The starting design is a nanobody of 122 residues, and it sits against a largely helical, acid-rich face of its target, a HicB family antitoxin from a type II toxin-antitoxin system of Betaproteobacteria.

The target sequence is: MAKKPKQDEIDPETMAIIEWCIEVEGFLVAGGATQEQAQEHIEEEVEWFTDLYYDGLTPEQAAKEALADPQP

The starting nanobody is: QWQLVESGGGLVQAGGSLRLSCTASGFPVDSVPMGWYRQTAGNEREWVAFIIWRETTFYADSVKGRFTISRDNAKNTVYLQMNSLKPEDTAVYYCAALIAVVGDGVGVEYYWGQGTPVTVSS

Predicted complex (target, then binder):
């Protein structure tokens, strides 16, 4: 299915997701992950974190979900 | 102390190419999200391209397929390769680093370079 570009709509939300993910990283580190572990976790599971963003979770809530469900 | 220094801006004809460089001091460029914004007179800065963490990149729709962000960790430098330039790309281009700041909560701080002007003539 071809993606329809929506330049103005996509650009603002893309930065919001990026900033949200940066905050998730901060909470993962506060919860005991190393910075490298947190970055790798978010990057490898970006679709899962993006789903949490659209579900309305805060970065802190998303970090708690990630820490409660340790990845293999 | 953290510093970001942009270079590579200038005057170029439409259809041409430029490569912008952003060299960081005080932190590794692969440790935080890095990217480029641009600003035209009378307008707010708009994001252009970002490289996050190891290898994830994002581009504004207006530059997709024409601009490429990349990183050289050995030189502690982030690049923006700008191809097929248009007069609409005329702006001051700013390098940015985004840092998670932990305090009473977590926030994001922007750290900016001084900017490098790019003019694309028809």
């Amino acid at each position: 299915m071809a993606k329809k570009p929506k330049q103005d709509e996509i650009d603002p939300e893309t930065m919001a997701i990026i900033e949200w993910c940066i905050e998730v990283e901060g909470f993962l580190v506060a919860g005991g992950a190393t910075q490298e572990q947190a970055q790798e976790h978010i990057e490898e599971e970006v679709e899962w974190f993006t789903d949490l963003y659209y579900d309305g979770l805060t970065p802190e809530q998303a970090a708690k979900e990630a820490l409660a469900d340790p990845q293999p | 102390q953290w510093q970001l220094v942009e270079s590579g801006g200038g005057l170029v004809q439409a259809g041409g190419s430029l490569r912008l460089s952003c060299t960081a001091s005080g932190f590794p460029v692969d440790s935080v999200p890095m990217g480029w914004y641009r600003q035209t007179a009378g307008n707010e800065r708009e994001w252009v391209a970002f490289i996050i963490w190891r290898e994830t990149t994002f581009y504004a729709d207006s530059v997709k397929g024409r601009f490429t962000i990349s990183r050289d960790n050995a030189k502690n430098t982030v690049y923006l390769q700008m191809n097929s330039l248009k007069p609409e790309d005329t702006a001051v281009y700013y390098c940015a680093a985004l840092i998670a700041v932990v305090g009473d909560g977590v926030g994001v701080e922007y750290y900016w370079g001084q900017g490098t002007p790019v003019t694309v003539s028809s």

Every structure here is predicted, and every verdict on binding is computed from those models rather than measured. Residues are numbered sequentially along each chain, not by an antibody scheme.

The binder's framework Trp47 and CDR2 residues Phe50 and Phe58 cover a patch formed by the target's Thr14, Met15 and Ile18. CDR2 also lays Trp53 among target Cys21, Glu25, Gln39, Ile42 and Glu43, while its next three residues make polar contacts with Glu43. CDR1 reaches target Ile22 and Gln39, and CDR3 follows the target helix from Glu19 to Phe27. Each candidate carries replacements in the binder and is compared with the template, the best design so far.

What happens with Thr56→Asn + Val106→Ile? The pair is predicted to be tolerated, and the template stays. In CDR2, Asn56 only grazes target Glu43, giving up threonine's hydrogen bonds to it. In CDR3, Ile106 covers target Glu23, Gly26 and Phe27 as valine does, so this surface seems to have room for an extra carbon.

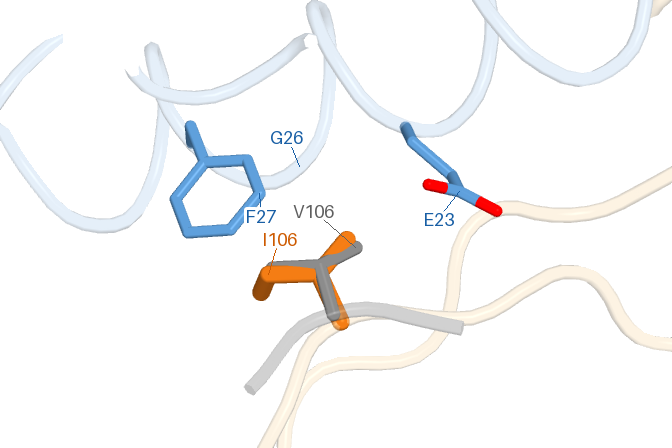
Val106→Ile is shown with the old side chain in gray, the new one in orange, and target Glu23, Gly26 and Phe27 in blue. Dashes in these pictures mark polar contacts in a single prediction; only those that persist from model to model count as bonds in the text.

How does Gly107→Tyr fare in CDR3? It comes out neutral in the prediction. Neither residue keeps a steady contact with the target, and a large ring presumably adds little when it has nothing to rest against.

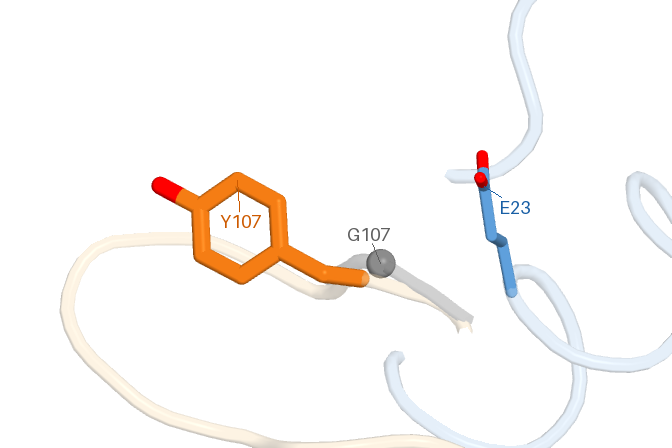
Gly107→Tyr is shown near target Glu23.

What should we expect from Trp53→Val + Tyr110→Leu? This candidate is predicted to be damaging. In the template, Trp53 packs broadly and hydrogen-bonds to target Glu25, while Tyr110 in CDR3 hydrogen-bonds to target Glu19. Neither new side chain can make such a bond, but the candidate cannot be placed reliably, so its contacts are unknown and the blame cannot be divided.

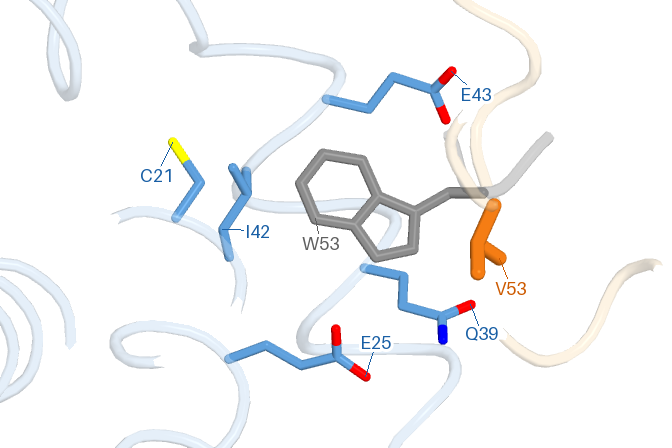
Trp53→Val is laid onto the template's pose among target Cys21, Glu25, Gln39, Ile42 and Glu43.

And Ser31→Trp + Gly105→Pro? These are predicted to be tolerated, without gain. Position 31 in CDR1 bonds to target Gln39 through its backbone, which tryptophan offers just as serine does. Position 105 in CDR3 has no lasting target contact before or after.

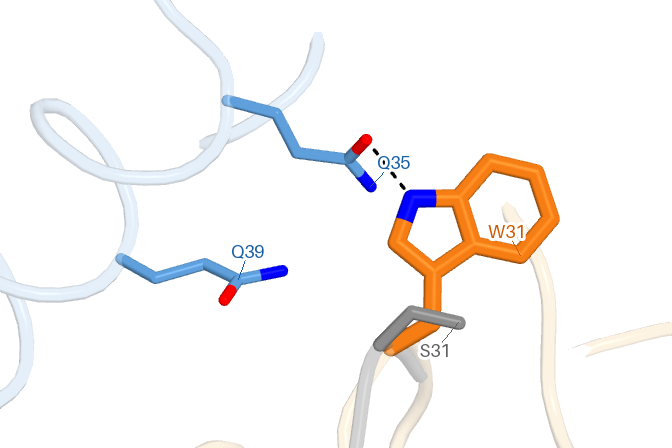
Ser31→Trp appears beside target Gln35 and Gln39.

Where does Phe58→Tyr + Ile99→Ala lead? It is predicted to be advantageous and becomes the template. Tyr58 keeps an aromatic ring on target Thr14 and Ile18, and Ala99 in CDR3 brushes target Ile22, where isoleucine has no steady contact. Nearby, the binder's Thr56 now packs against target Glu43, and its Trp53 trades the hydrogen bond to Glu25 for packing. The loops may be settling more snugly, though neither replacement can be credited alone.

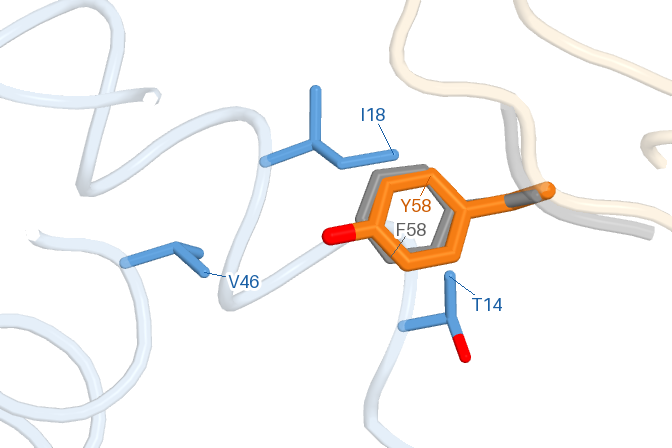
Phe58→Tyr is drawn with target Thr14, Ile18 and Val46.

What does Trp53→Val + Gly107→Ser do to this template? The predicted effect is severely damaging, and no trustworthy bound arrangement emerges. Gly107 only skims target Glu23, whereas Trp53 spans the target from Cys21, Ile22 and Glu25 across to Gln39, Ile42 and Glu43. Valine is probably too short to bridge that surface, making it the likelier cause.

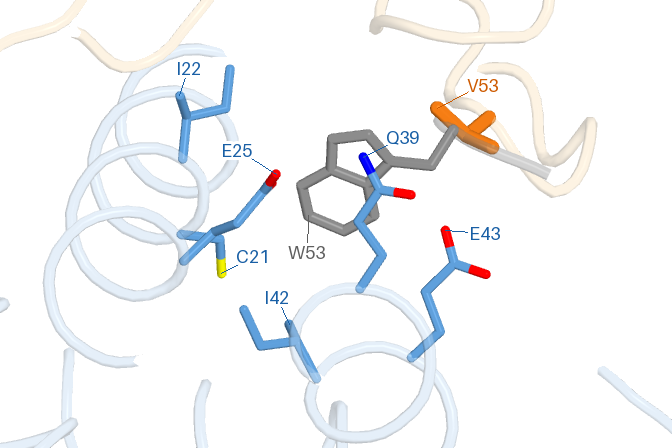
Trp53→Val is seen among target Cys21, Ile22, Glu25, Gln39, Ile42 and Glu43.

How about Arg54→His + Ala99→Tyr? Together they are predicted to be damaging. Arg54 in CDR2 forms salt bridges with target Glu40 and Glu43, while histidine makes hydrogen bonds to target Glu36 and Glu43 instead. Tyr99, like alanine, hardly reaches target Ile22, and the binder's Thr56 stops packing against Glu43. Either the histidine or the added bulk at 99 could be responsible.

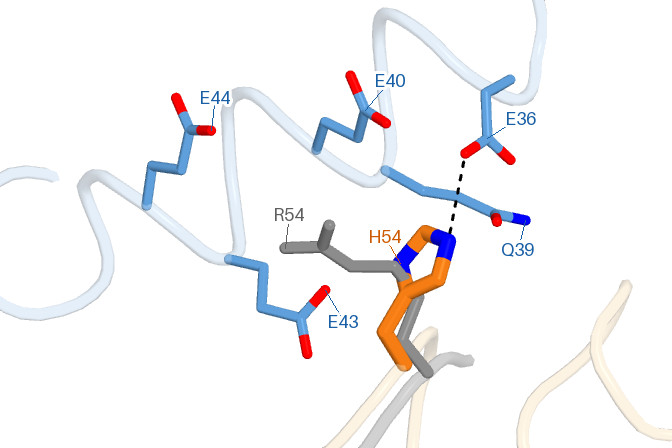
Arg54→His is shown with target Glu36, Gln39, Glu40, Glu43 and Glu44.

What follows from Tyr110→Val alone? It is damaging, according to the prediction. Tyrosine both leans on target Glu19 and hydrogen-bonds to it, whereas valine makes no steady target contact. On this template, the short, branched side chain seems a poor substitute for the long ring.

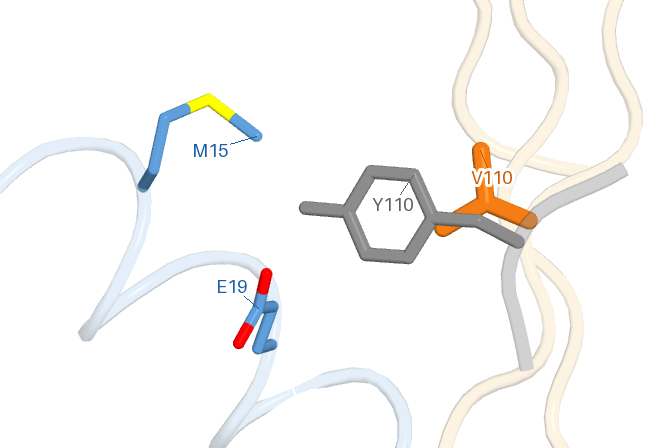
Tyr110→Val appears near target Met15 and Glu19.

What if the replacement is Arg54→Leu? It is predicted to be tolerated, leaving the template in place. The salt bridges disappear, yet leucine still lies against target Glu40 and Glu43 and keeps the backbone hydrogen bond to the latter, which the binder's Ile52 now touches too. Even beside these acids, then, packing may serve as well as a positive charge.

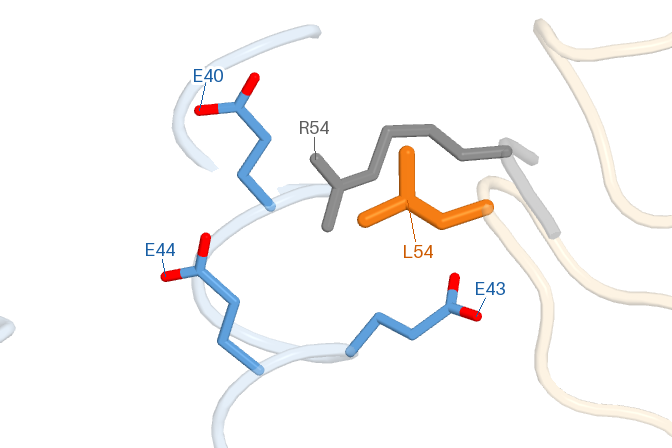
Arg54→Leu is drawn beside target Glu40, Glu43 and Glu44.

How does the interface respond to Trp53→Asn? This single replacement is predicted to be severely damaging. The tryptophan's contacts with two target helices give way to a model with no dependable placement. Since nothing else changes, the loss belongs to position 53, where a small polar amide apparently cannot stand in for the broad indole ring.

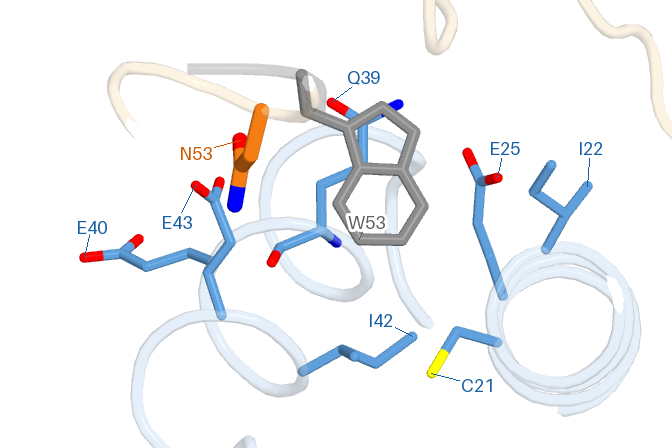
Trp53→Asn is laid onto the template's pose with target Cys21, Ile22, Glu25, Gln39, Ile42 and Glu43.

What comes of Val108→Trp in CDR3? The prediction marks it as damaging. Tryptophan keeps valine's contacts with target Glu19 and Ile22 and adds Glu23, but the binder's Trp53 loses its packing against target Glu25. Extra bulk here may disturb the fit elsewhere, so touching more of the target need not help.

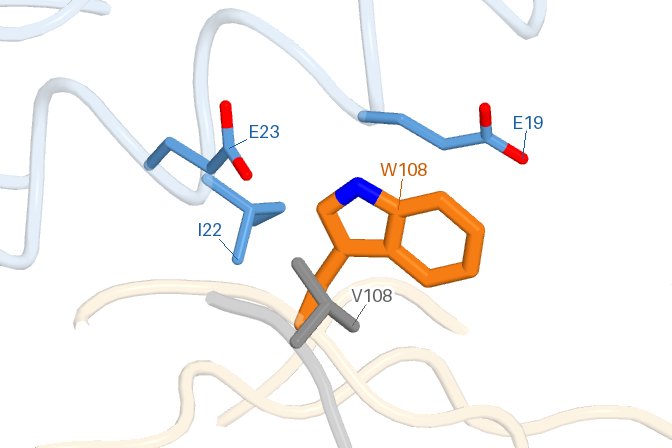
Val108→Trp is shown against target Glu19, Ile22 and Glu23.

And what of Ile52→Leu in CDR2? It is predicted to be strongly advantageous, and this candidate is the new template. Leucine retains the contact with target Ile18 and also reaches target Glu43. Around that glutamate, the binder's Trp53 gains a backbone hydrogen bond, while its Arg54 loses a salt bridge and its Thr56 loses packing. The two side chains are the same size, so moving the branch away from the backbone plausibly lets the loop seat better.

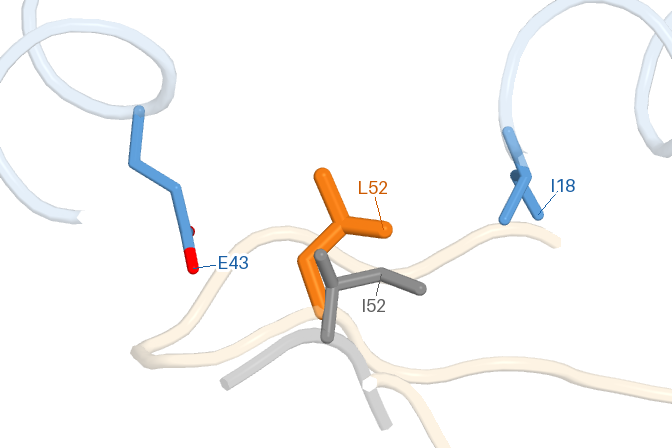
Ile52→Leu appears with target Ile18 and Glu43.

What would you guess for Pro33→Val + Arg54→Tyr? The pair is predicted to be advantageous, and both are carried forward. Val33 in CDR1 keeps proline's contacts with target Ile18 and Ile22. Tyr54 gives up arginine's hydrogen bond to target Gln39 and lies across Gln39, Glu40 and Glu43, whose carbon stems can support a ring. The binder's Thr56, Ala100 and Val102 gain packing on target Glu43, Ile22 and Gly26 respectively, while Trp53 sheds some of its own. The benefit could stem from either replacement or both.

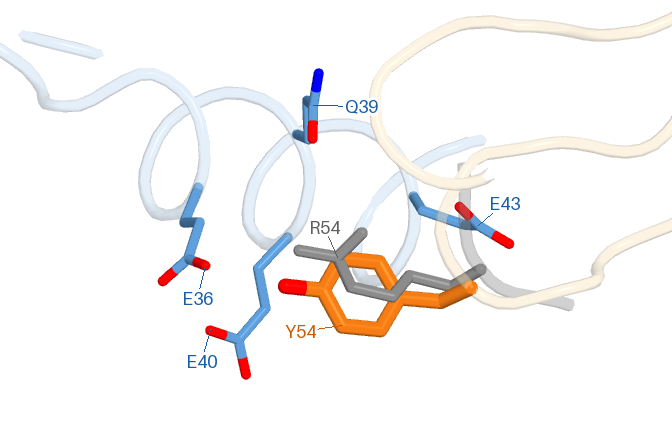
Arg54→Tyr is drawn with target Glu36, Gln39, Glu40 and Glu43.

How does CDR3 take Leu98→Ile + Val102→Gln? The change is predicted to be tolerated, and the template stands. Ile98 preserves the hydrophobic contact with target Ile22, and Gln102 swaps packing on target Gly26 for a hydrogen bond to its backbone, seemingly an even trade.

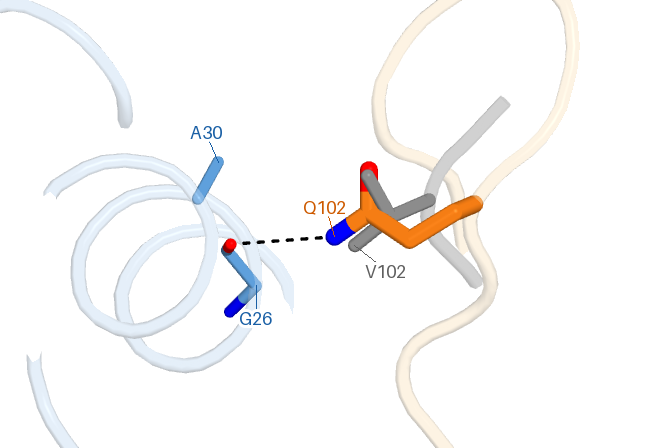
Val102→Gln is shown near target Gly26 and Ala30.

What is the effect of Gly107→Thr? It is predicted to be neutral. Glycine's faint touch on target Glu23 is gone and threonine finds no steady partner, suggesting, as tyrosine does here, that this side chain contributes little.

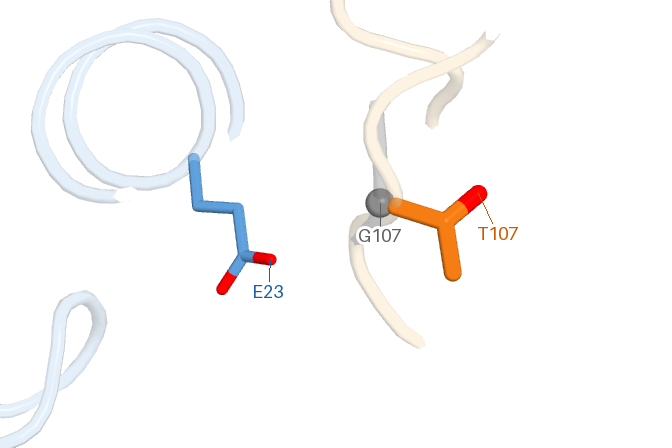
Gly107→Thr is seen beside target Glu23.

What happens when Gly105→Glu adds a negative charge? The candidate is tolerated in the prediction, with no advantage. Neither residue holds a target contact, so the charge probably sits too far from the target's acids to matter.

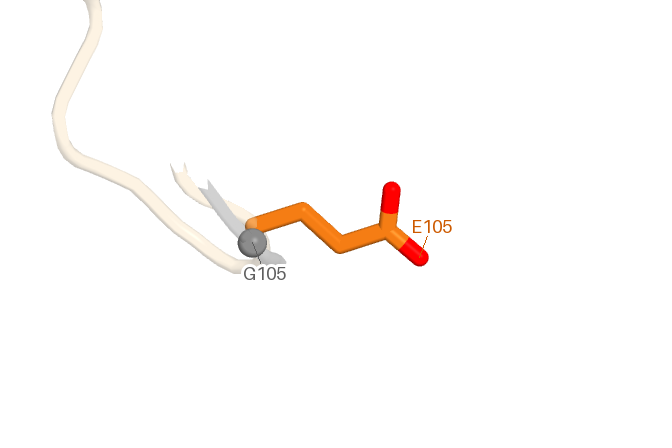
Gly105→Glu is shown with no target residue close enough to draw.

Where does Trp53→Leu + Tyr58→Asn leave us? It is predicted to be severely damaging, with no credible placement of the binder. Two rings go at once, one from target Glu25, Gln39 and Ile42, the other from target Thr14 and Ile18. The outcome fits the other losses of Trp53, although Asn58 may share the blame.

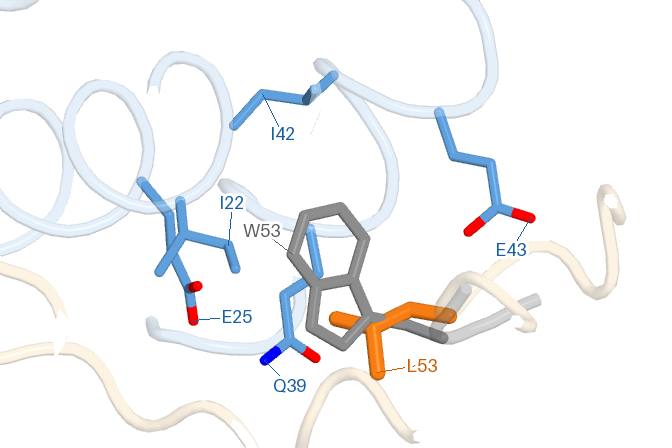
Trp53→Leu is laid onto the template's pose beside target Ile22, Glu25, Gln39, Ile42 and Glu43.

How does Glu55→Tyr + Tyr110→Met compare? This pair is predicted to be tolerated and is not carried forward. Position 55 in CDR2 keeps its backbone hydrogen bond to target Glu43, while Met110 loses tyrosine's hold on target Glu19. The contacts do not explain why this loss is harmless here yet costly with valine; methionine itself, Tyr55 or the newer template might compensate.

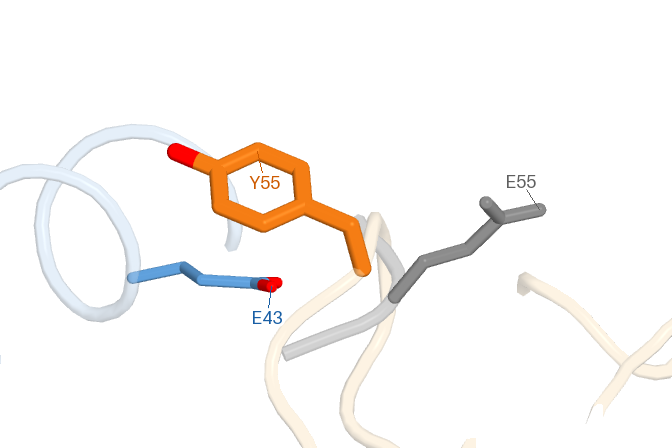
Glu55→Tyr appears next to target Glu43.

What about Thr56→Leu + Leu98→Lys? The combination is predicted to be damaging. Leu56 keeps the backbone bond to target Glu43 and reaches target Val46, but lacks threonine's side-chain hydrogen bond. Lys98 still rests on target Ile22 and adds a salt bridge to target Glu19. Since Asn56 loses hydrogen bonds without evident cost, bulk at 56 or a charge beside hydrophobic Ile22 may be the trouble, but the two cannot be separated.

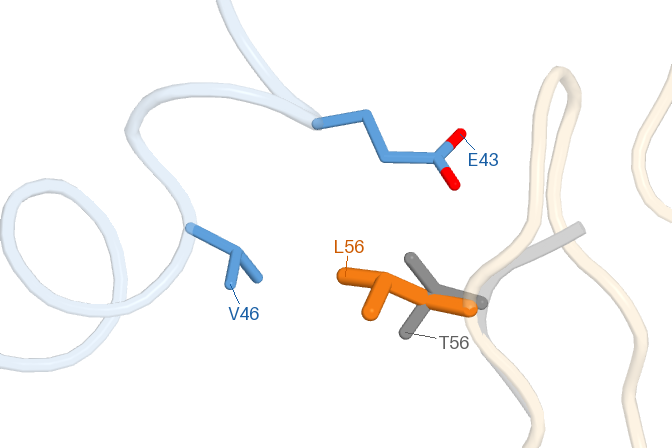
Thr56→Leu is drawn with target Glu43 and Val46.

The best design overall carries Pro33→Val + Ile52→Leu + Arg54→Tyr + Phe58→Tyr + Ile99→Ala. Relative to the start, this set is predicted to be strongly advantageous, and the interface is modelled with confidence.

Its sequence is: QWQLVESGGGLVQAGGSLRLSCTASGFPVDSVVMGWYRQTAGNEREWVAFILWYETTYYADSVKGRFTISRDNAKNTVYLQMNSLKPEDTAVYYCAALAAVVGDGVGVEYYWGQGTPVTVSS

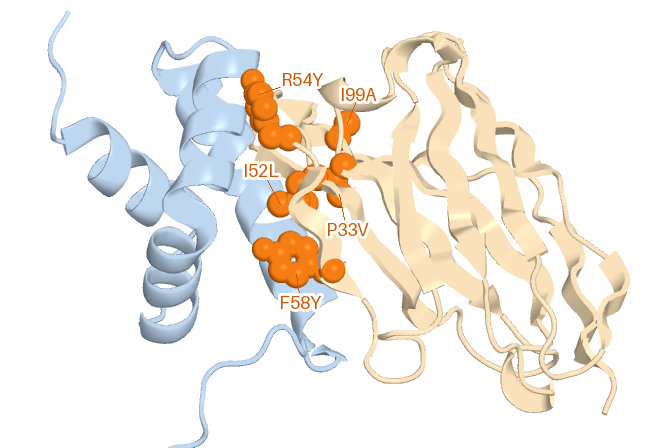
The whole final complex is shown with the target in pale blue, the binder in pale orange, and the side chains that differ from the start as orange spheres.

So what does this target want from a binder? The predictions favor, above all, a closely fitted CDR2: tryptophan at 53 against target Glu25, Gln39 and Ile42, leucine at 52 linking target Ile18 and Glu43, and backbone hydrogen bonds from positions 53 to 56 onto Glu43. Despite the acidic surroundings, binder position 54 needs no positive charge, and a side chain that packs, such as tyrosine or leucine, suits it.

Around this core, the favored design keeps aromatic residues at 37, 47, 50 and 58 over the target's Thr14, Met15 and Ile18. It places small to medium hydrophobic residues at 33, 98, 100, 102, 106 and 108 along the helix bearing target Ile22 and Gly26, with tyrosine at 110 a safe choice opposite target Glu19. The side chains tried at binder positions 31, 55, 105 and 107 show no sign of helping.

The predictions argue most strongly against shrinking Trp53. They also disfavor tryptophan at 108, valine at 110, and the pairings of His54 with Tyr99 and Leu56 with Lys98. On this surface, they reward a matching shape more dependably than added bulk or opposite charge.